User: How does a small protein grip a surface where acidic, basic and hydrophobic side chains lie close together? The target is a copper chaperone from Chloroflexota.

Target sequence: MQKTFTIPTISCNHCLMSIKRELKFVDGVDYIDGHVEAKTVLVSYTSDAALDQARAALAEAGYAPTN

Starting minibinder: SEAGDEALLAIVESIIDFYSPIMEDLMKQIAAAAGEESMADAGLLARRMLETGDSSPEGIEAARQFFIVRGILSPLKRLHREIRERLRAYRAQQ

The two are predicted to dock like this:
């Protein structure tokens, strides 16, 4: 299952690397790709619970998705 | 204790960091074996490869290793979350 997060606080490639590292520690979620100018991150996920955990982890790190 | 959980967190993160690039490489191998450019469906593709046997020997082995490594990482990521939650609770009591 795939999700595209829109993350308004992405401003550079360092933001994407930070997001990738945060998601490394979320069970059932994998970072696939990111786009600085679009402010988006593509992930795969295994359950709605995993996606909720990813959303929470990103928010705590300062990268709260709008969706 | 807070100090004990901080030390345990560092150990768990180190082990997860060791396996993370291995998992990424397996996902790339699985996607490549399935003719996909994206790793997004690697788990589904790996399951299909093992259930059908419809892939190269290299693809079948990558799929097998994927589930072995997932079996290692999944409980460690759950433990990581539990430790993070305990640390958050300790700090909130300050």
């Amino acid at each position: 299952m795939q999700k595209t997060f829109t993350i308004p606080t992405i401003s550079c490639n360092h933001c994407l690397m930070s997001i990738k590292r945060e998601l490394k520690f979320v069970d059932g979620v994998d970072y696939i790709d990111g786009h600085v100018e679009a402010k988006t991150v593509l992930v795969s996920y295994t359950s709605d619970a995993a996606l909720d955990q990813a959303r929470a982890a990103l928010a705590e790190a300062g990268y709260a998705p709008t969706n | 204790s807070e100090a004990g959980d901080e030390a345990l967190l560092a150990i768990v993160e180190s082990i997860i960091d060791f396996y993370s690039p291995i998992m990424e490489d397996l996902m790339k191998q699985i996607a490549a074996a399935a003719g996909e450019e994206s790793m997004a469906d690697a788990g589904l593709l790996a399951r299909r490869m093992l259930e059908t046997g419809d892939s190269s020997p290299e693809g079948i082995e990558a799929a097998r290793q994927f589930f072995i490594v997932r079996g290692i990482l999944s409980p460690l990521k759950r433990l990581h979350r539990e430790i993070r939650e305990r640390l958050r609770a300790y700090r909130a009591q300050q």

Model: It has to cover exposed hydrophobic groups while giving nearby charges partners to replace the water they lose. Here the binder uses helices 1 and 3 and a loop to face a site that includes the target's Lys20, Arg21, Lys24, Phe25, Asp27, Asp30, Ile32 and Glu60. All structures and binding outcomes here are computed predictions, not measurements. Each candidate is compared with the reference, the best design so far.

User: What does M27L/R84F do to the starting design?

Model: The calculation strongly disfavors it. In the reference, the binder's Met27 in helix 1 rests against the target's Asp30, and Arg84 in helix 3 forms a salt bridge with the target's Glu60. Phenylalanine cannot replace that charge pairing, and branched leucine may fit differently from flexible methionine. The candidate has no reliable pose, and the two effects cannot be separated.

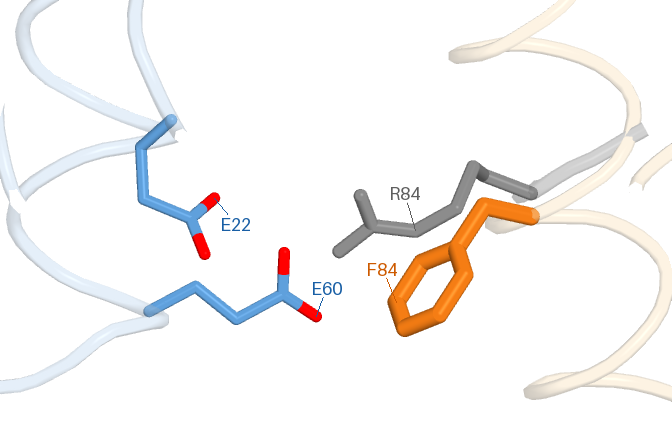
R84F laid onto the reference pose near Glu22 and Glu60, with the old side chain gray, the new one orange and target residues blue. In every panel, a dashed line is a polar contact in that particular model; some don't hold up in repeat predictions, and the text doesn't count them.

User: And S74Y/K77F, both in helix 3?

Model: This is a large predicted loss. The binder's Ser74 hydrogen-bonds to the target's Asp27, while Lys77 donates a hydrogen bond to the target's Lys24 backbone and lies against Phe25 and Asp27. The model cannot place the candidate with confidence. The rings may crowd this polar patch, and phenylalanine has no side-chain donor.

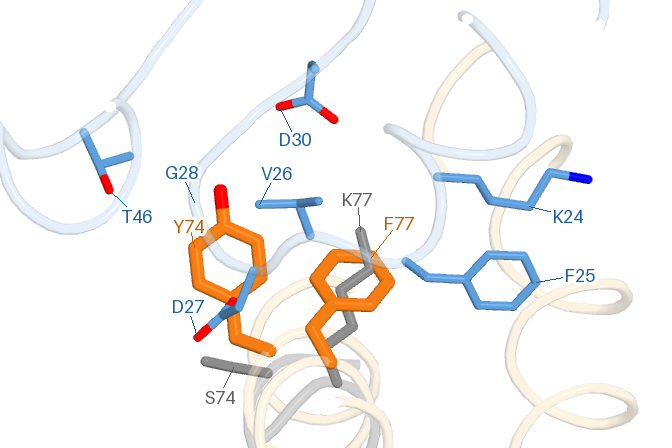
S74Y/K77F laid onto the reference pose beside the target's Lys24, Phe25, Val26 and Asp27.

User: How does K77Y/R81H fare?

Model: Predicted affinity decreases sharply, and no dependable pose emerges. Besides replacing Lys77, this shortens the binder's Arg81, which touches and hydrogen-bonds to the target's Gln53. Tyrosine can donate a hydrogen bond but lacks lysine's charge and flexibility, and histidine may not reach Gln53. Either could be responsible.

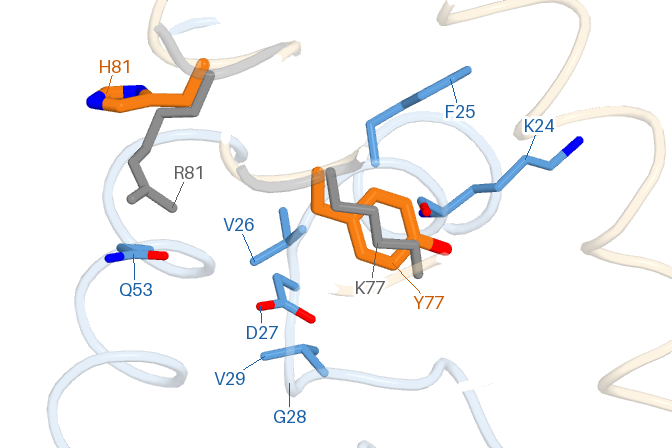
K77Y/R81H laid onto the reference pose near the target's Lys24, Phe25, Asp27 and Gln53.

User: What about R78K?

Model: The predicted effect is strongly negative. The binder's Arg78, in helix 3, forms a salt bridge with the target's Asp27. Lysine keeps the charge, yet the docking becomes uncertain. Arginine's longer reach and flat guanidinium group may suit this carboxylate better.

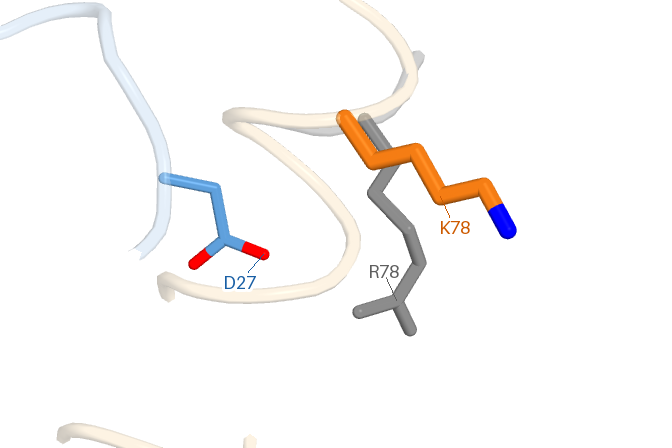
R78K laid onto the reference pose beside the target's Asp27.

User: What happens with M27A?

Model: It is predicted to diminish binding. Alanine removes most of the side chain that meets the target's Asp30, and the complex is no longer confidently modeled. Methionine probably fills useful space there. The starting design remains the reference.

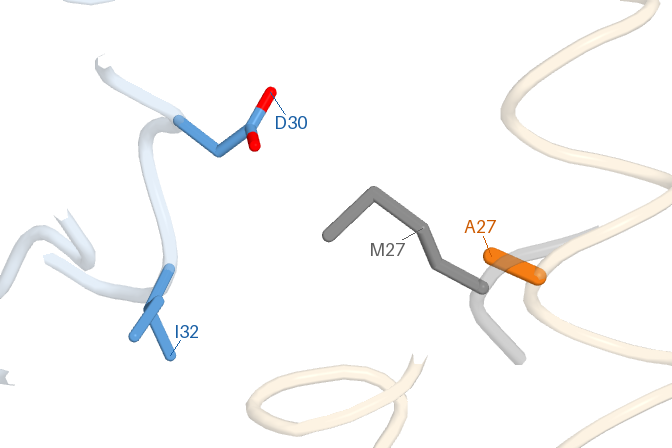
M27A with the target's Asp30 and Ile32.

User: How about F66L, in helix 3?

Model: The calculation favors it, so it becomes the reference. Neither phenylalanine nor leucine at this position keeps a steady contact with the target. Elsewhere, the binder's loop residue Met39 gains a contact with the target's Ile32. The smaller side chain may let the loop settle differently, though that link is only an inference.

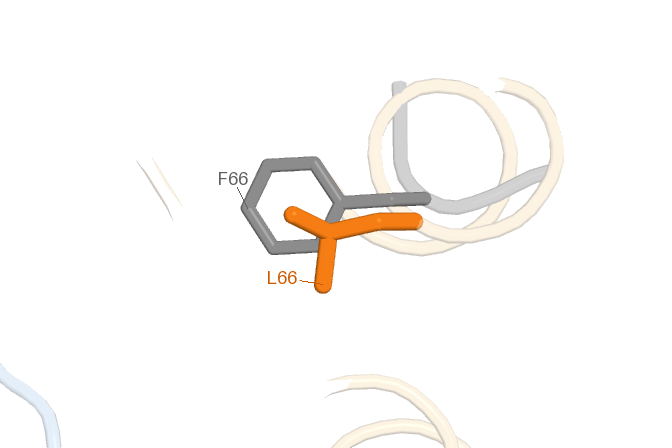
F66L, with no target residue close enough to be drawn.

User: With Leu66 in place, what does R78M do?

Model: Predicted affinity decreases. The salt bridge from the binder's Arg78 to the target's Asp27 gives way to a glancing contact, since methionine is long but uncharged. Together with the lysine result, this suggests that the position needs both arginine's charge and its shape.

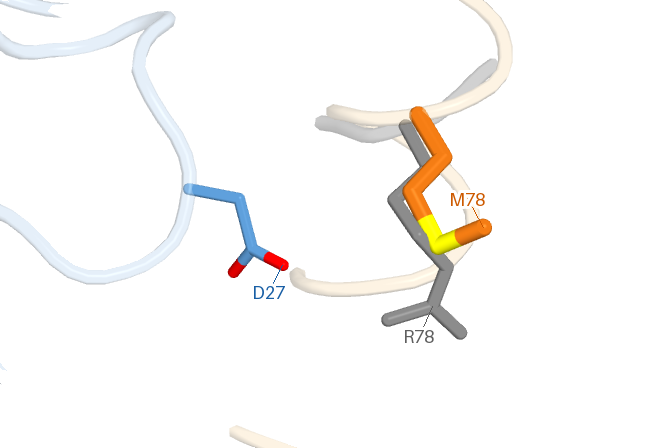
R78M beside the target's Asp27.

User: What comes of S20E/E24L in helix 1?

Model: A large predicted loss. The binder's Ser20 sits against the target's Lys24, and its Glu24 pairs with the target's Lys20. Leucine cannot make that salt bridge, and glutamate may be too large for the serine's place despite the nearby positive charge. Without a trustworthy pose, neither explanation can be singled out.

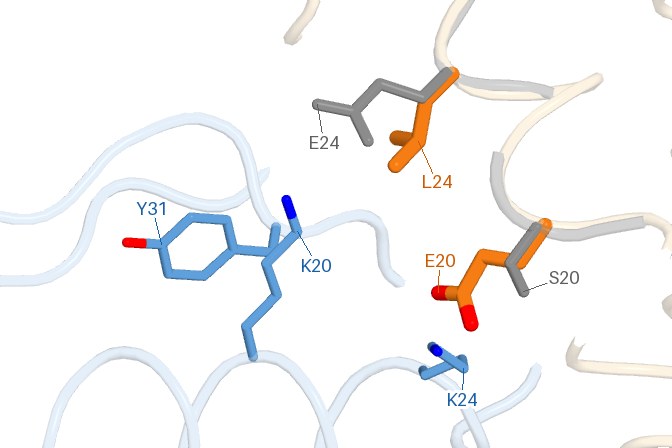
S20E/E24L laid onto the reference pose near the target's Lys20, Lys24 and Tyr31.

User: And R81L?

Model: It is disfavored by the calculation. In the current reference, the binder's Arg81 lies against the target's Gln53, whereas leucine only grazes it. A long side chain with a polar tip seems better suited to reaching this amide.

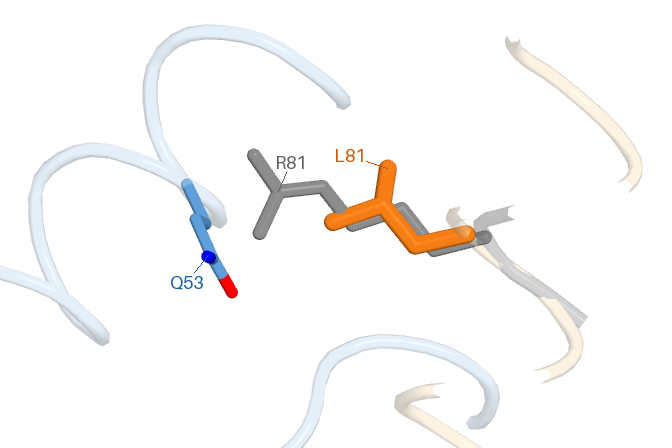
R81L beside the target's Gln53.

User: What is the result for S20R?

Model: It is predicted to diminish binding greatly, and the pose is left unresolved. Arginine puts bulk and positive charge where the binder's serine meets the target's Lys24. Repulsion is plausible, but the candidate with glutamate here also loses, so limited room may be a shared cause. That candidate's other substitution leaves this uncertain.

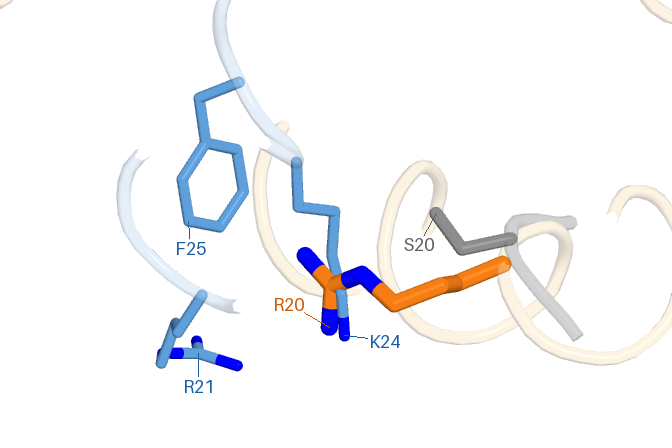
S20R laid onto the reference pose near the target's Arg21, Lys24 and Phe25.

User: What does the calculation make of S74R/K77E?

Model: The predicted effect is negative. The binder adopts a different pose, giving up the contacts from these positions to the target's Lys24, Phe25 and Asp27. Arg74 now forms a salt bridge with the target's Glu22. Glu77 touches and hydrogen-bonds to the target's Ser18 and pairs with Arg21, but also sits near the like-charged Glu22. The new pairings apparently do not make up for the original arrangement.

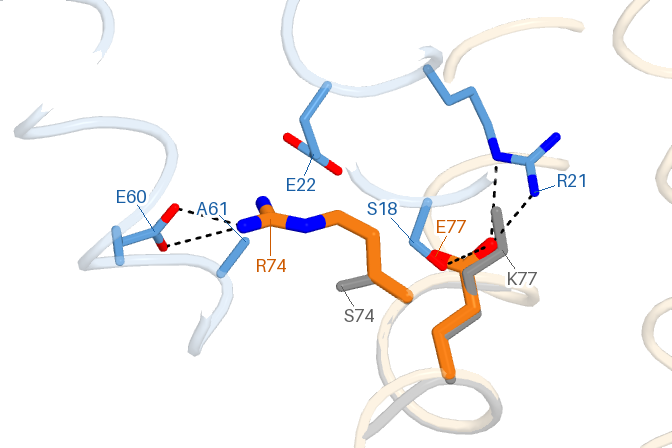
S74R/K77E, with the old binder laid onto the new pose, near the target's Ser18, Arg21 and Glu22.

User: How does D41Q/R70L compare?

Model: This is a large predicted gain, and the pair joins Leu66 in the reference. The binder's Asp41, in the loop, hydrogen-bonds to the target's Gln2, which Gln41 only brushes. Arg70 in helix 3 has a marginal contact with the target's Asp30, and Leu70 has no lasting target contact. These contacts do not explain the gain. Removing charges at the interface edge might lower the cost of shedding water, but neither substitution can be credited alone.

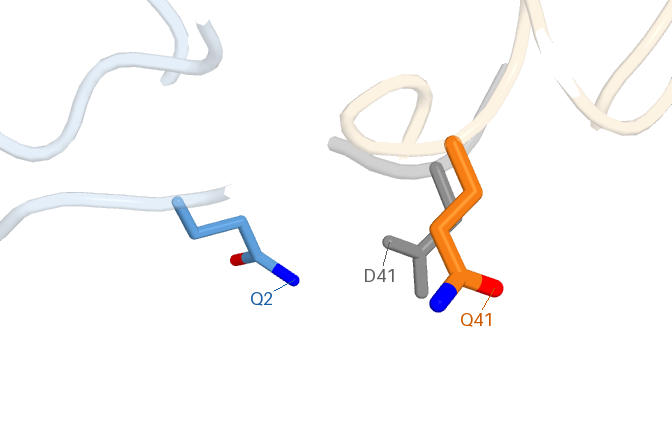
D41Q beside the target's Gln2.

User: What about M23N, in helix 1?

Model: Predicted affinity decreases steeply, with no well-defined complex. The binder's Met23 makes only light contact with the target's Asp30, so that contact hardly accounts for the result. Asparagine is shorter and less suited to a helix, which may disturb the local structure.

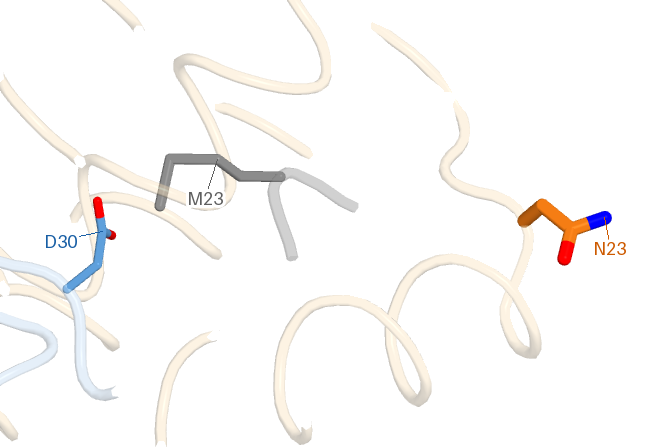
M23N laid onto the reference pose beside the target's Asp30.

User: And E13R, in the same helix?

Model: The calculation disfavors it. Both the binder's original glutamate and the new arginine lie against the target's Phe25, but arginine brings a positive charge close to the target's Arg21. Repulsion is the likely cost.

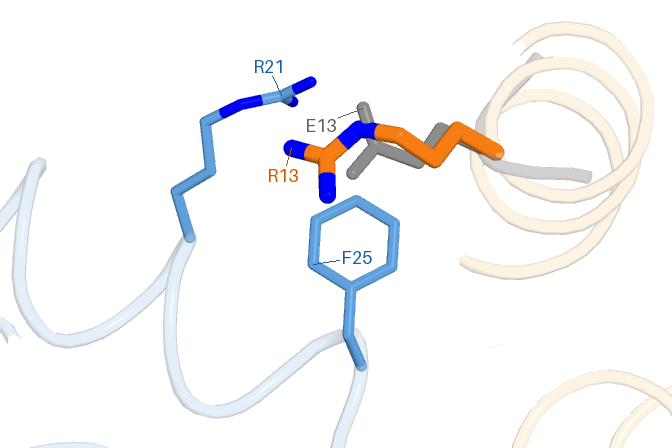
E13R with the target's Arg21 and Phe25.

User: What does M39L do in the loop?

Model: It brings a predicted loss. The binder's Met39 nestles against the target's Ile32, while leucine scarcely reaches it. Both are hydrophobic, so methionine's longer, unbranched chain probably makes the difference.

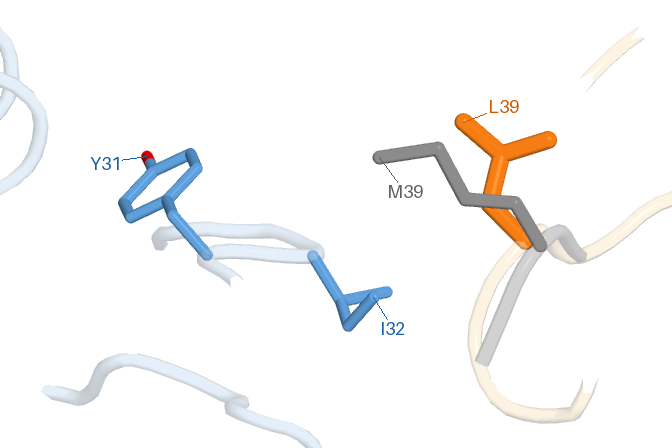
M39L with the target's Tyr31 and Ile32.

User: How does D17E turn out?

Model: Predicted affinity is essentially unchanged, and the reference keeps Asp17. Either acid at this helix 1 position forms salt bridges with the target's Arg21 and Lys24. Glutamate also touches Phe25, without clear benefit. The charge seems to matter more than the length.

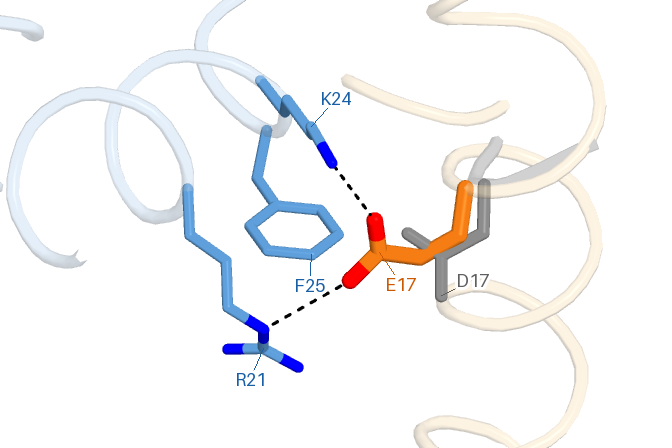
D17E with the target's Arg21, Lys24 and Phe25.

User: What about H80L, in helix 3?

Model: It is strongly disfavored by the calculation. The binder's His80 rests against the target's Phe25, and with leucine the model finds no convincing placement. Although leucine is more hydrophobic, histidine's flat ring may fit the aromatic surface better.

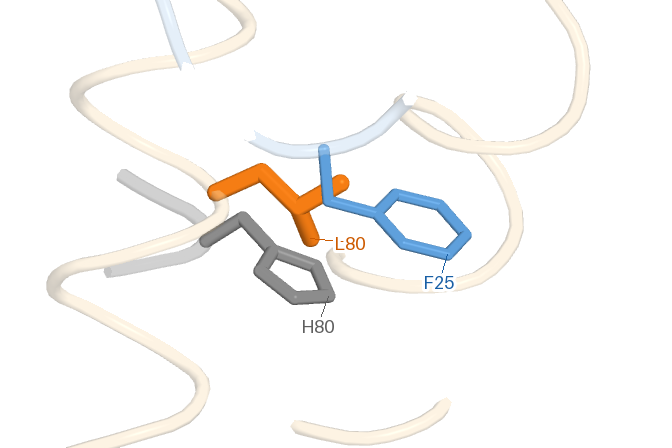
H80L laid onto the reference pose beside the target's Phe25.

User: And M23K?

Model: It is predicted to boost binding and becomes the reference. Where methionine only skims the target's Asp30, the binder's Lys23 forms a salt bridge. The binder's Arg78 loses some packing against the target's Asp27 but keeps its salt bridge. Unlike asparagine, lysine preserves a long, helix-friendly chain, and it adds a complementary charge, which plausibly explains the opposite outcomes.

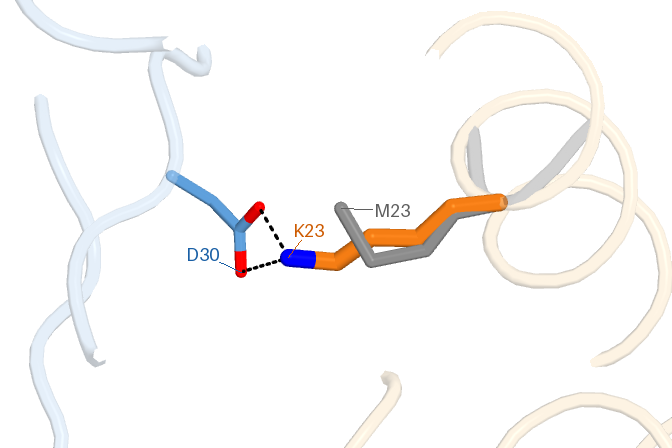
M23K beside the target's Asp30.

User: Which design is best overall, and what does this target want from a binder?

Model: The best carries M23K/D41Q/F66L/R70L. Its modeled interface is confident, and its predicted affinity is far above that of the start.

Final sequence: SEAGDEALLAIVESIIDFYSPIKEDLMKQIAAAAGEESMAQAGLLARRMLETGDSSPEGIEAARQLFIVLGILSPLKRLHREIRERLRAYRAQQ

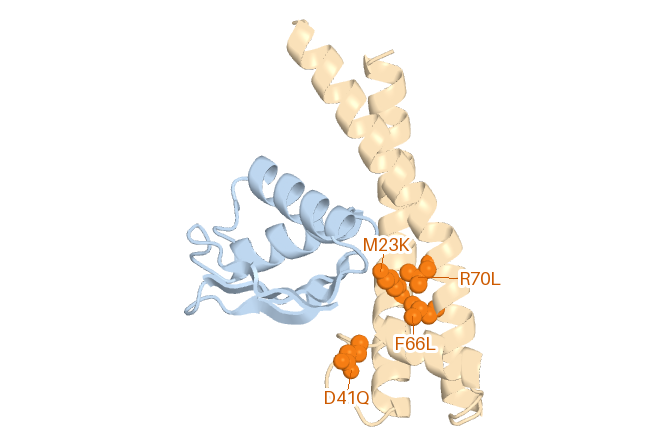
The whole final complex, with the target pale blue, the binder pale orange and the side chains that differ from the start as orange spheres.

The predictions favor matched charges around the target's Phe25. On binder helix 1, that means an acid of either length at position 17 for the target's Arg21 and Lys24, and Lys23 for Asp30. On helix 3, it means arginine at position 78 for Asp27. The best design also keeps Glu24 facing the target's Lys20, Arg84 and Arg88 facing Glu60, Ser74 bonded to Asp27 and Lys77 bonded to the Lys24 backbone, though their individual contributions are not isolated.

For shape, the predictions favor the binder's His80 alongside Glu13 and Ile16 against the target's Phe25, a small Ser20 against Lys24, and long side chains in Met27, Met39 and Arg81, reaching Asp30, Ile32 and Gln53 respectively. Leu66 and the Gln41/Leu70 pair are favored despite little direct contact.

The calculations argue against positive charge near the target's Arg21 and Lys24, the tested pairs that put aromatic rings at binder position 77, and shorter replacements for long contacting side chains. Even a swap that preserves charge or hydrophobicity can lower predicted affinity here if it changes reach or shape.